The target is a DUF222 domain-containing protein from Mycolicibacterium, possibly a single domain of it: MTSECDVAWELVECVRARLTIAELNNTYVNLGIGEFDAVIQAAMTVVERERLSVPDSLADMLHDWRLAHHPDGAAADRLTRQIAQCRLSSDFTMR

The starting binder is a nanobody (VHH): QVQLVESGGGLVQSGDSLRLSCTASGRIFSNSLLGWYRQAPGKRRELVADISPSGNTDYADSVKGRFTISRDNTKDTVYLQMNSLKPEDTAVYYCNAIDTYTYEEYWGKGTQVTVSS

The site is mostly helical and rich in arginine. Target helices supply H63, R66, D77, T80, R81, A84, Q85 and F92, while loops add R51, R87, S90 and R95. The nanobody meets it with its CDR loops and several framework residues.

Numbering is sequential along each chain, with no antibody scheme. All structures and binding outcomes here are computed rather than measured. Each trial makes its swaps on the incumbent, the best design so far.

## Trial 1: Positions 98 and 105

Problem: What do I98->M and E105->Q do together in CDR3?

Solution: The calculation strongly disfavors them. I98 rests against target R81 and A84, and E105 hydrogen-bonds to target Q85 and S90. The variant has no reliable pose, so neither swap can be singled out.

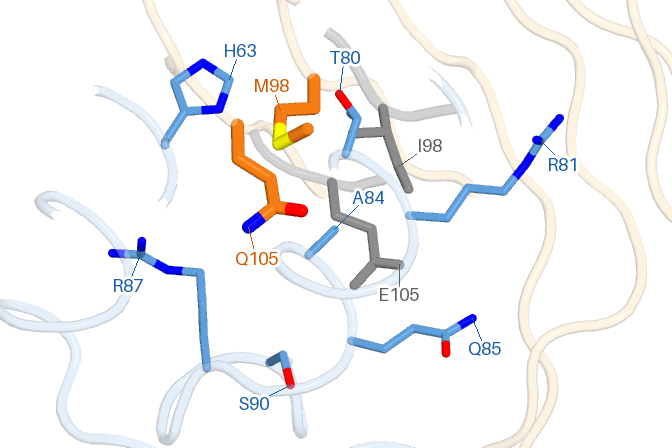
I98->M and E105->Q near target R81, A84, Q85 and S90, with old side chains gray, new ones orange and target residues blue. Only one of the repeated predictions is pictured each time, with dashes for its possible hydrogen bonds; the text goes by what most predictions agree on, which may be fewer bonds.

## Trial 2: Position 101

Problem: How does Y101->I, in CDR3, fare?

Solution: The calculation is indifferent. The backbone hydrogen bond to target H63 fades to a graze. Binder Y37 also leaves target F92, and T100 loses its backbone bond to target R66, at no evident cost. The incumbent stays.

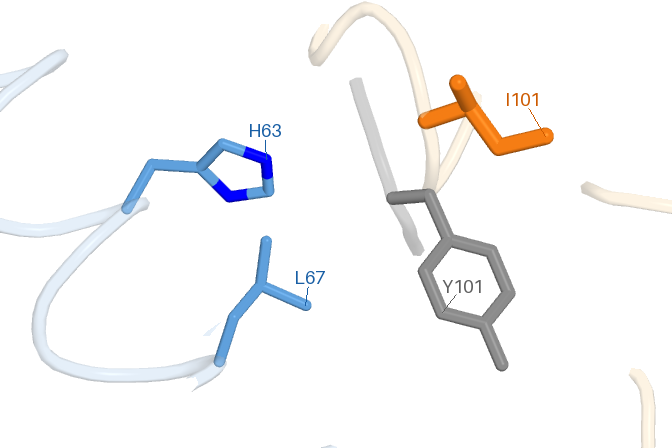
Y101->I beside target H63 and L67.

## Trial 3: Position 103

Problem: What happens when Y103->I replaces a CDR3 ring with a branched side chain?

Solution: The swap is favored by the calculation. Isoleucine keeps tyrosine's packing against target H63 and A84 and adds R87. A compact hydrophobic group probably fits this patch better. This design becomes the incumbent.

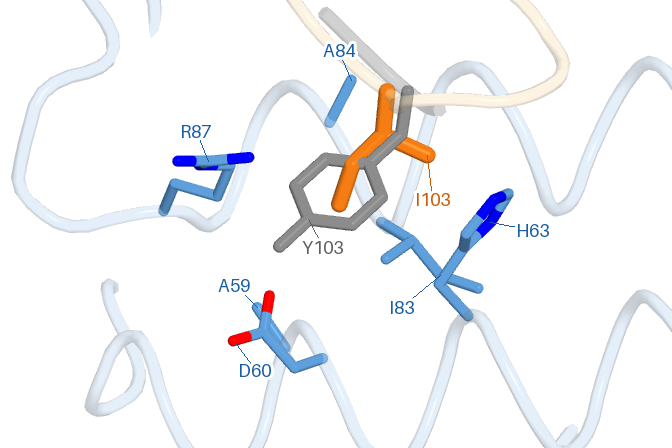
Y103->I among target H63, I83, A84 and R87.

## Trial 4: Positions 103 and 105

Problem: What follows from pairing I103->Y with E105->P?

Solution: The pair is heavily disfavored. No trustworthy pose remains to show the fate of I103's packing or E105's hydrogen bonds. Tyrosine undoes the previous gain, and proline probably adds harm, since it lacks a polar side chain and constrains the backbone.

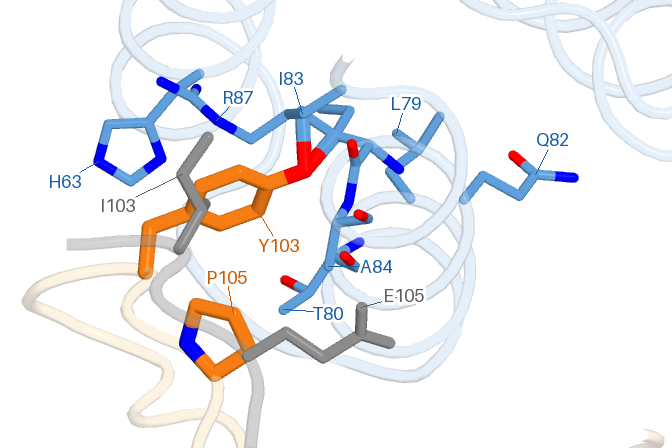
I103->Y and E105->P near target H63, A84 and R87.

## Trial 5: Positions 98 and 105

Problem: How do the hydrophobic swaps I98->W and E105->V fare?

Solution: They are strongly disfavored, and the pose is uncertain. Tryptophan may crowd target R81 and A84, while valine cannot replace glutamate's bonds to target Q85 and S90. Either could be responsible.

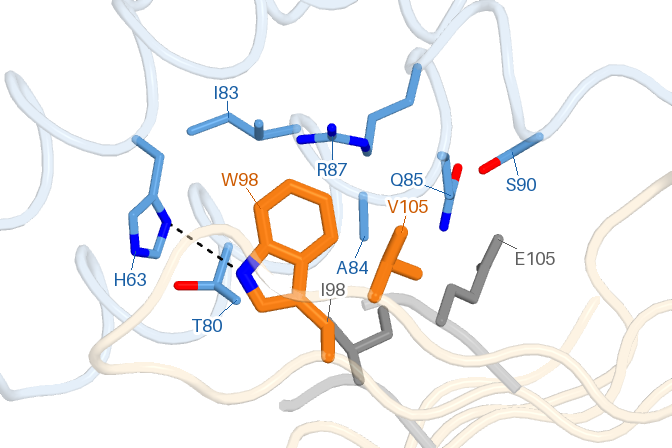
I98->W and E105->V near target T80, A84, Q85 and S90.

## Trial 6: Position 105

Problem: What does E105->H do alone?

Solution: The calculation disfavors it by a wide margin. Histidine leans on target F92 but gives up the hydrogen bonds to Q85 and S90. Framework R45 also loses a backbone bond to target R51. Ring packing seems a poor substitute for glutamate's polar contacts.

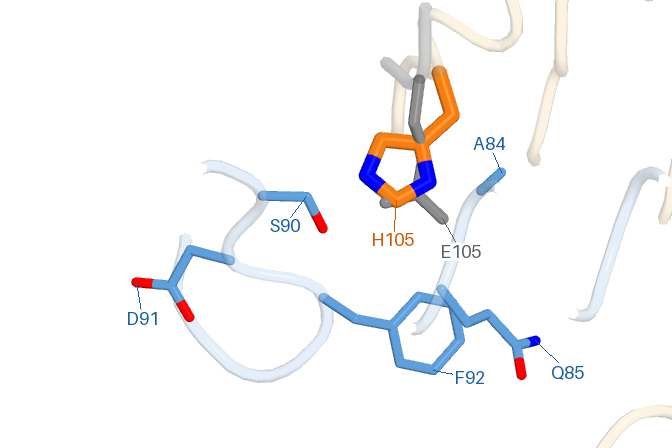
E105->H beside target Q85, S90 and F92.

## Trial 7: Position 101

Problem: What about a small polar residue, Y101->T?

Solution: The result is about level with the incumbent, which stays. Threonine retains the bond to target H63, which uses the backbone and needs no ring. Binder R45 moves off target R95, losing both packing and a like-charge approach.

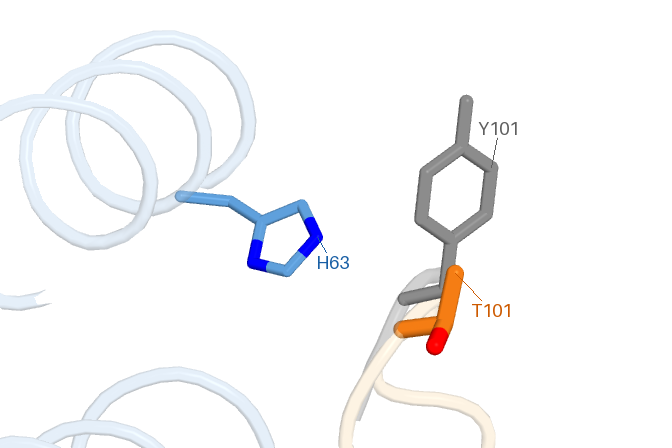
Y101->T beside target H63.

## Trial 8: Position 101

Problem: How does leucine compare, in Y101->L?

Solution: It is neither favored nor disfavored, so tyrosine remains. The backbone bond to target H63 persists. With isoleucine and threonine also tolerated, this side chain appears to matter little.

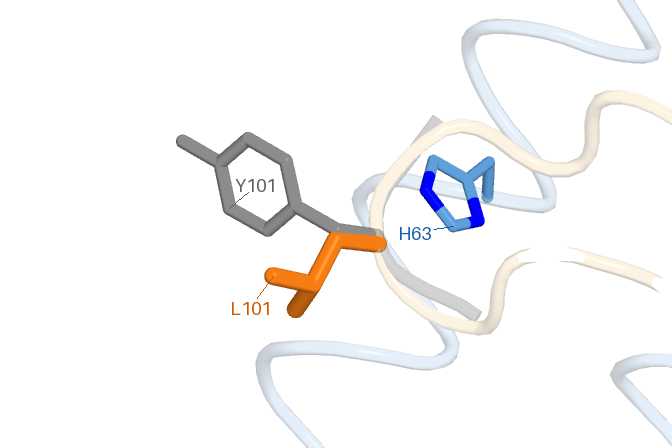
Y101->L beside target H63.

## Trial 9: Positions 56 and 98

Problem: What comes of N56->K in CDR2 with I98->L in CDR3?

Solution: The calculation strongly disfavors the combination. N56 brushes target D77, whereas lysine finds no stable partner. Leucine keeps target R81 and A84 and adds T80, and binder Y101 reaches target L67. However, binder L33 and L47 both leave R81, and R45 loses its bond to target R51. Looser packing around R81 may explain the result, whichever swap causes it.

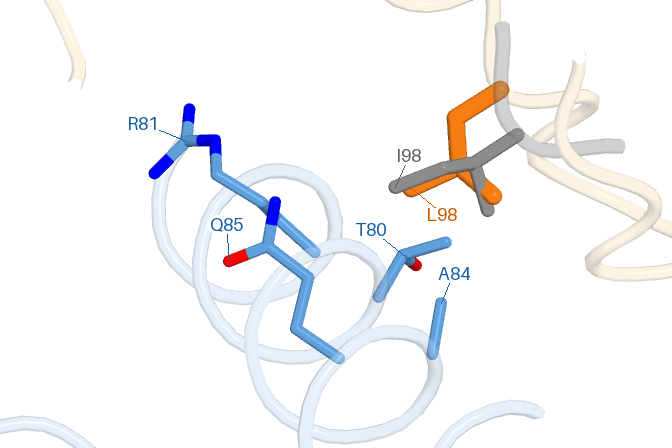
I98->L among target T80, R81, A84 and Q85.

## Trial 10: Position 100

Problem: What is the effect of removing a CDR3 methyl group with T100->S?

Solution: The calculation sees little difference. Serine keeps the backbone bond to target R66 but drops the incumbent's bond to H63 and packing on T80. Binder Y101 gains contact with target L67, perhaps compensating. Threonine stays.

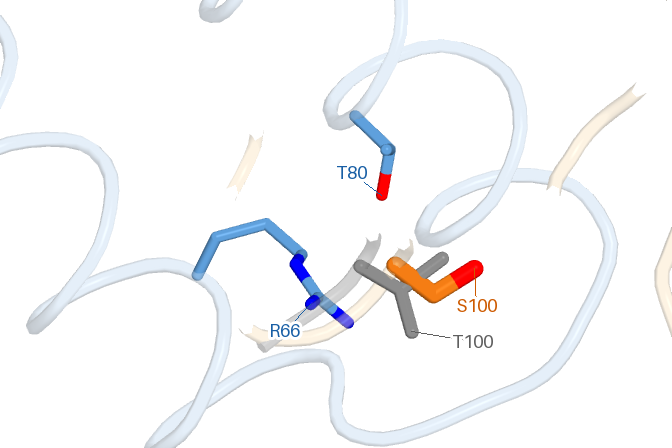
T100->S near target R66 and T80.

## Trial 11: Positions 50 and 100

Problem: How does D50->E in CDR2 fare alongside T100->V?

Solution: This pair is favored, and both swaps enter the incumbent. The longer glutamate keeps aspartate's salt bridge to target R81 and also packs against it. Valine, shaped like threonine but nonpolar, retains the packing on target T80 and the backbone bond to R66, though not to H63. Both fits are plausible, but neither swap is tested alone.

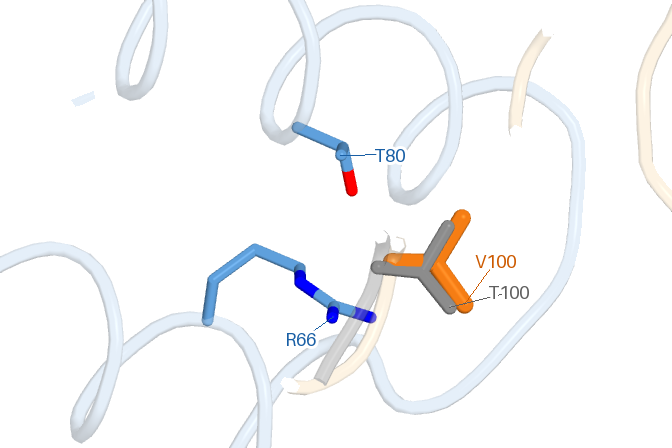
T100->V near target R66 and T80.

## Trial 12: Position 58

Problem: What does neutralizing a CDR2 acid with D58->N do?

Solution: The calculation has no real preference. Aspartate has no lasting target contact, and asparagine only skims target R81, suggesting a peripheral position. The swap is not kept.

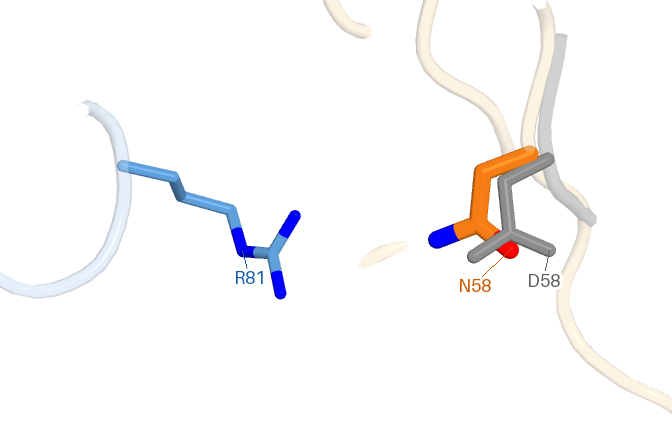
D58->N near target R81.

## Trial 13: Position 54

Problem: What happens when S54->K adds a positive charge to CDR2?

Solution: The outcome is essentially unchanged, and serine stays. Lysine forms a salt bridge to target D72 where serine had no steady partner. Exposure to water and the cost of ordering a flexible chain may cancel the benefit.

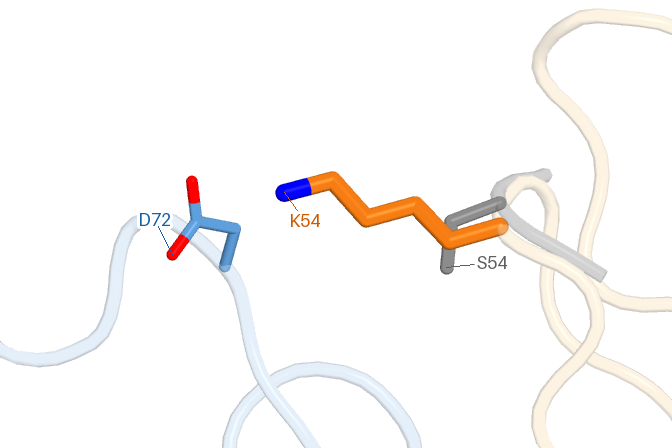
S54->K beside target D72.

## Trial 14: Position 30

Problem: How does S30->R, in CDR1, compare?

Solution: It ties with the incumbent and is set aside. Neither serine nor arginine makes steady contact with the target, which probably explains the tie.

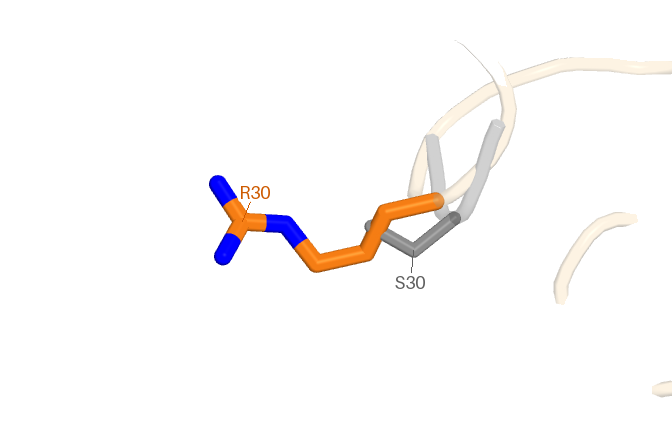
S30->R, with no target residue close enough to draw.

## Trial 15: Position 105

Problem: What does E105->H do now that the incumbent carries E50 and V100?

Solution: It is again disfavored by the calculation, though less severely. Histidine keeps the hydrogen bond to target S90, and both it and binder I98 pack on target F92. The bond to target Q85 is lost, as is binder I103's contact with target R87. Glutamate seems better suited to holding Q85 and S90 together.

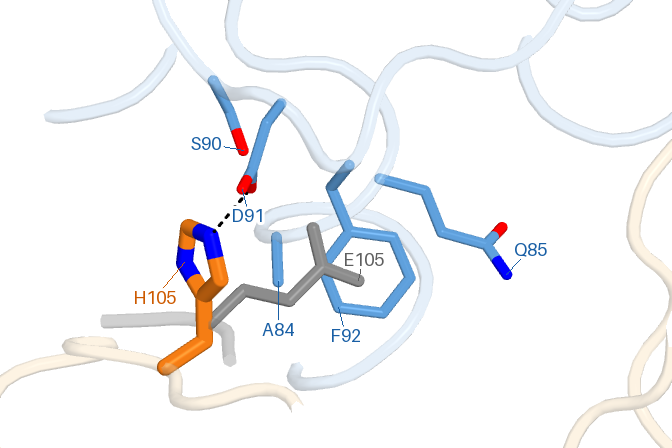
E105->H beside target Q85, S90 and F92.

## Trial 16: Positions 52 and 101

Problem: What results from S52->T in CDR2 together with Y101->L?

Solution: The calculation disfavors the pair. Threonine packs against target D77, which serine only grazes, and leucine preserves the backbone bond to target H63. Binder I98 gains target Q85, but L47 slips off target R81. Y101->L was neutral earlier, so suspicion falls on threonine, although the incumbent has since changed.

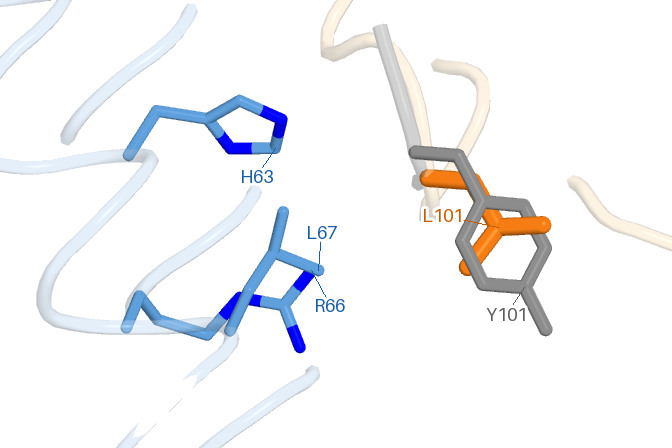
Y101->L near target H63, R66 and L67.

## Trial 17: Position 98

Problem: What does the smaller, polar side chain of I98->T do?

Solution: This swap is disfavored. Isoleucine packs against target R81 and A84, while threonine loses R81 and only brushes T80 and A84. It probably offers too little hydrophobic surface to fill the space.

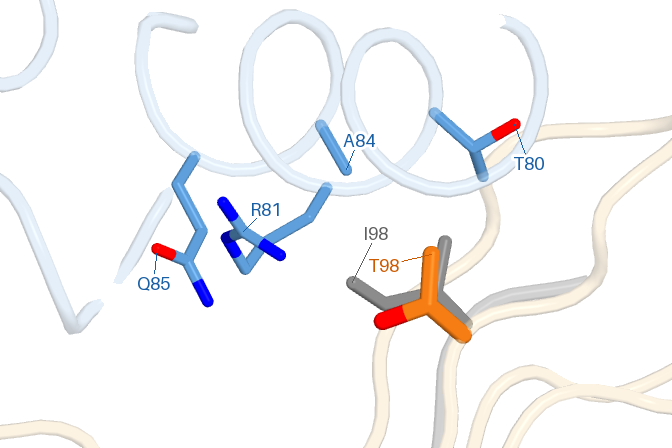
I98->T among target T80, R81, A84 and Q85.

## The final design

The best design comes from trial 11 and carries D50->E, T100->V and Y103->I. The calculation strongly favors it over the start, with moderate confidence in the predicted interface.

Its sequence is: QVQLVESGGGLVQSGDSLRLSCTASGRIFSNSLLGWYRQAPGKRRELVAEISPSGNTDYADSVKGRFTISRDNTKDTVYLQMNSLKPEDTAVYYCNAIDVYTIEEYWGKGTQVTVSS

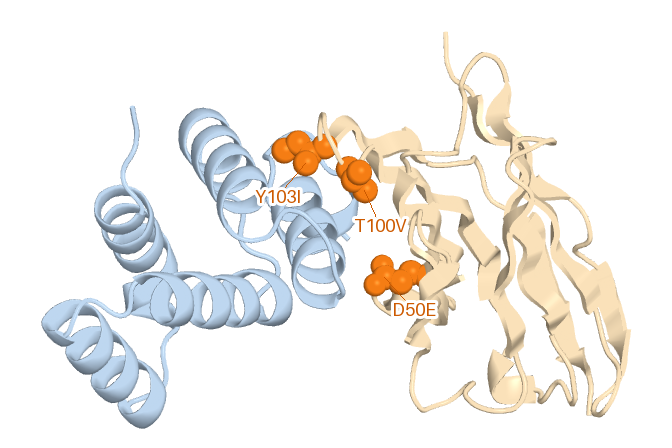
The whole final complex, with the target pale blue, the binder pale orange and side chains that differ from the start as orange spheres.

## What this target wants

The predictions favor surrounding target R81 with hydrophobic packing from binder L33, L47 and I98, plus a salt bridge from position 50. Glutamate there is favored in combination with V100, which packs on target T80. At binder position 103, compact isoleucine is preferred to tyrosine against target H63, A84 and R87.

They also favor E105, hydrogen-bonded to target Q85 and S90. Nearby, framework Y37 bonds to Q85 and joins binder W107 in packing on target F92. Binder positions 100 and 101 reach target R66 and H63 through the backbone, and 101 tolerates varied side chains.

The predictions argue against replacing I98 or E105, since every design that does so falls behind, although many carry a second swap. Loosening the packing around target R81 also looks costly. Charge changes at binder positions 30, 54 and 58 bring no predicted gain, even when they create a salt bridge.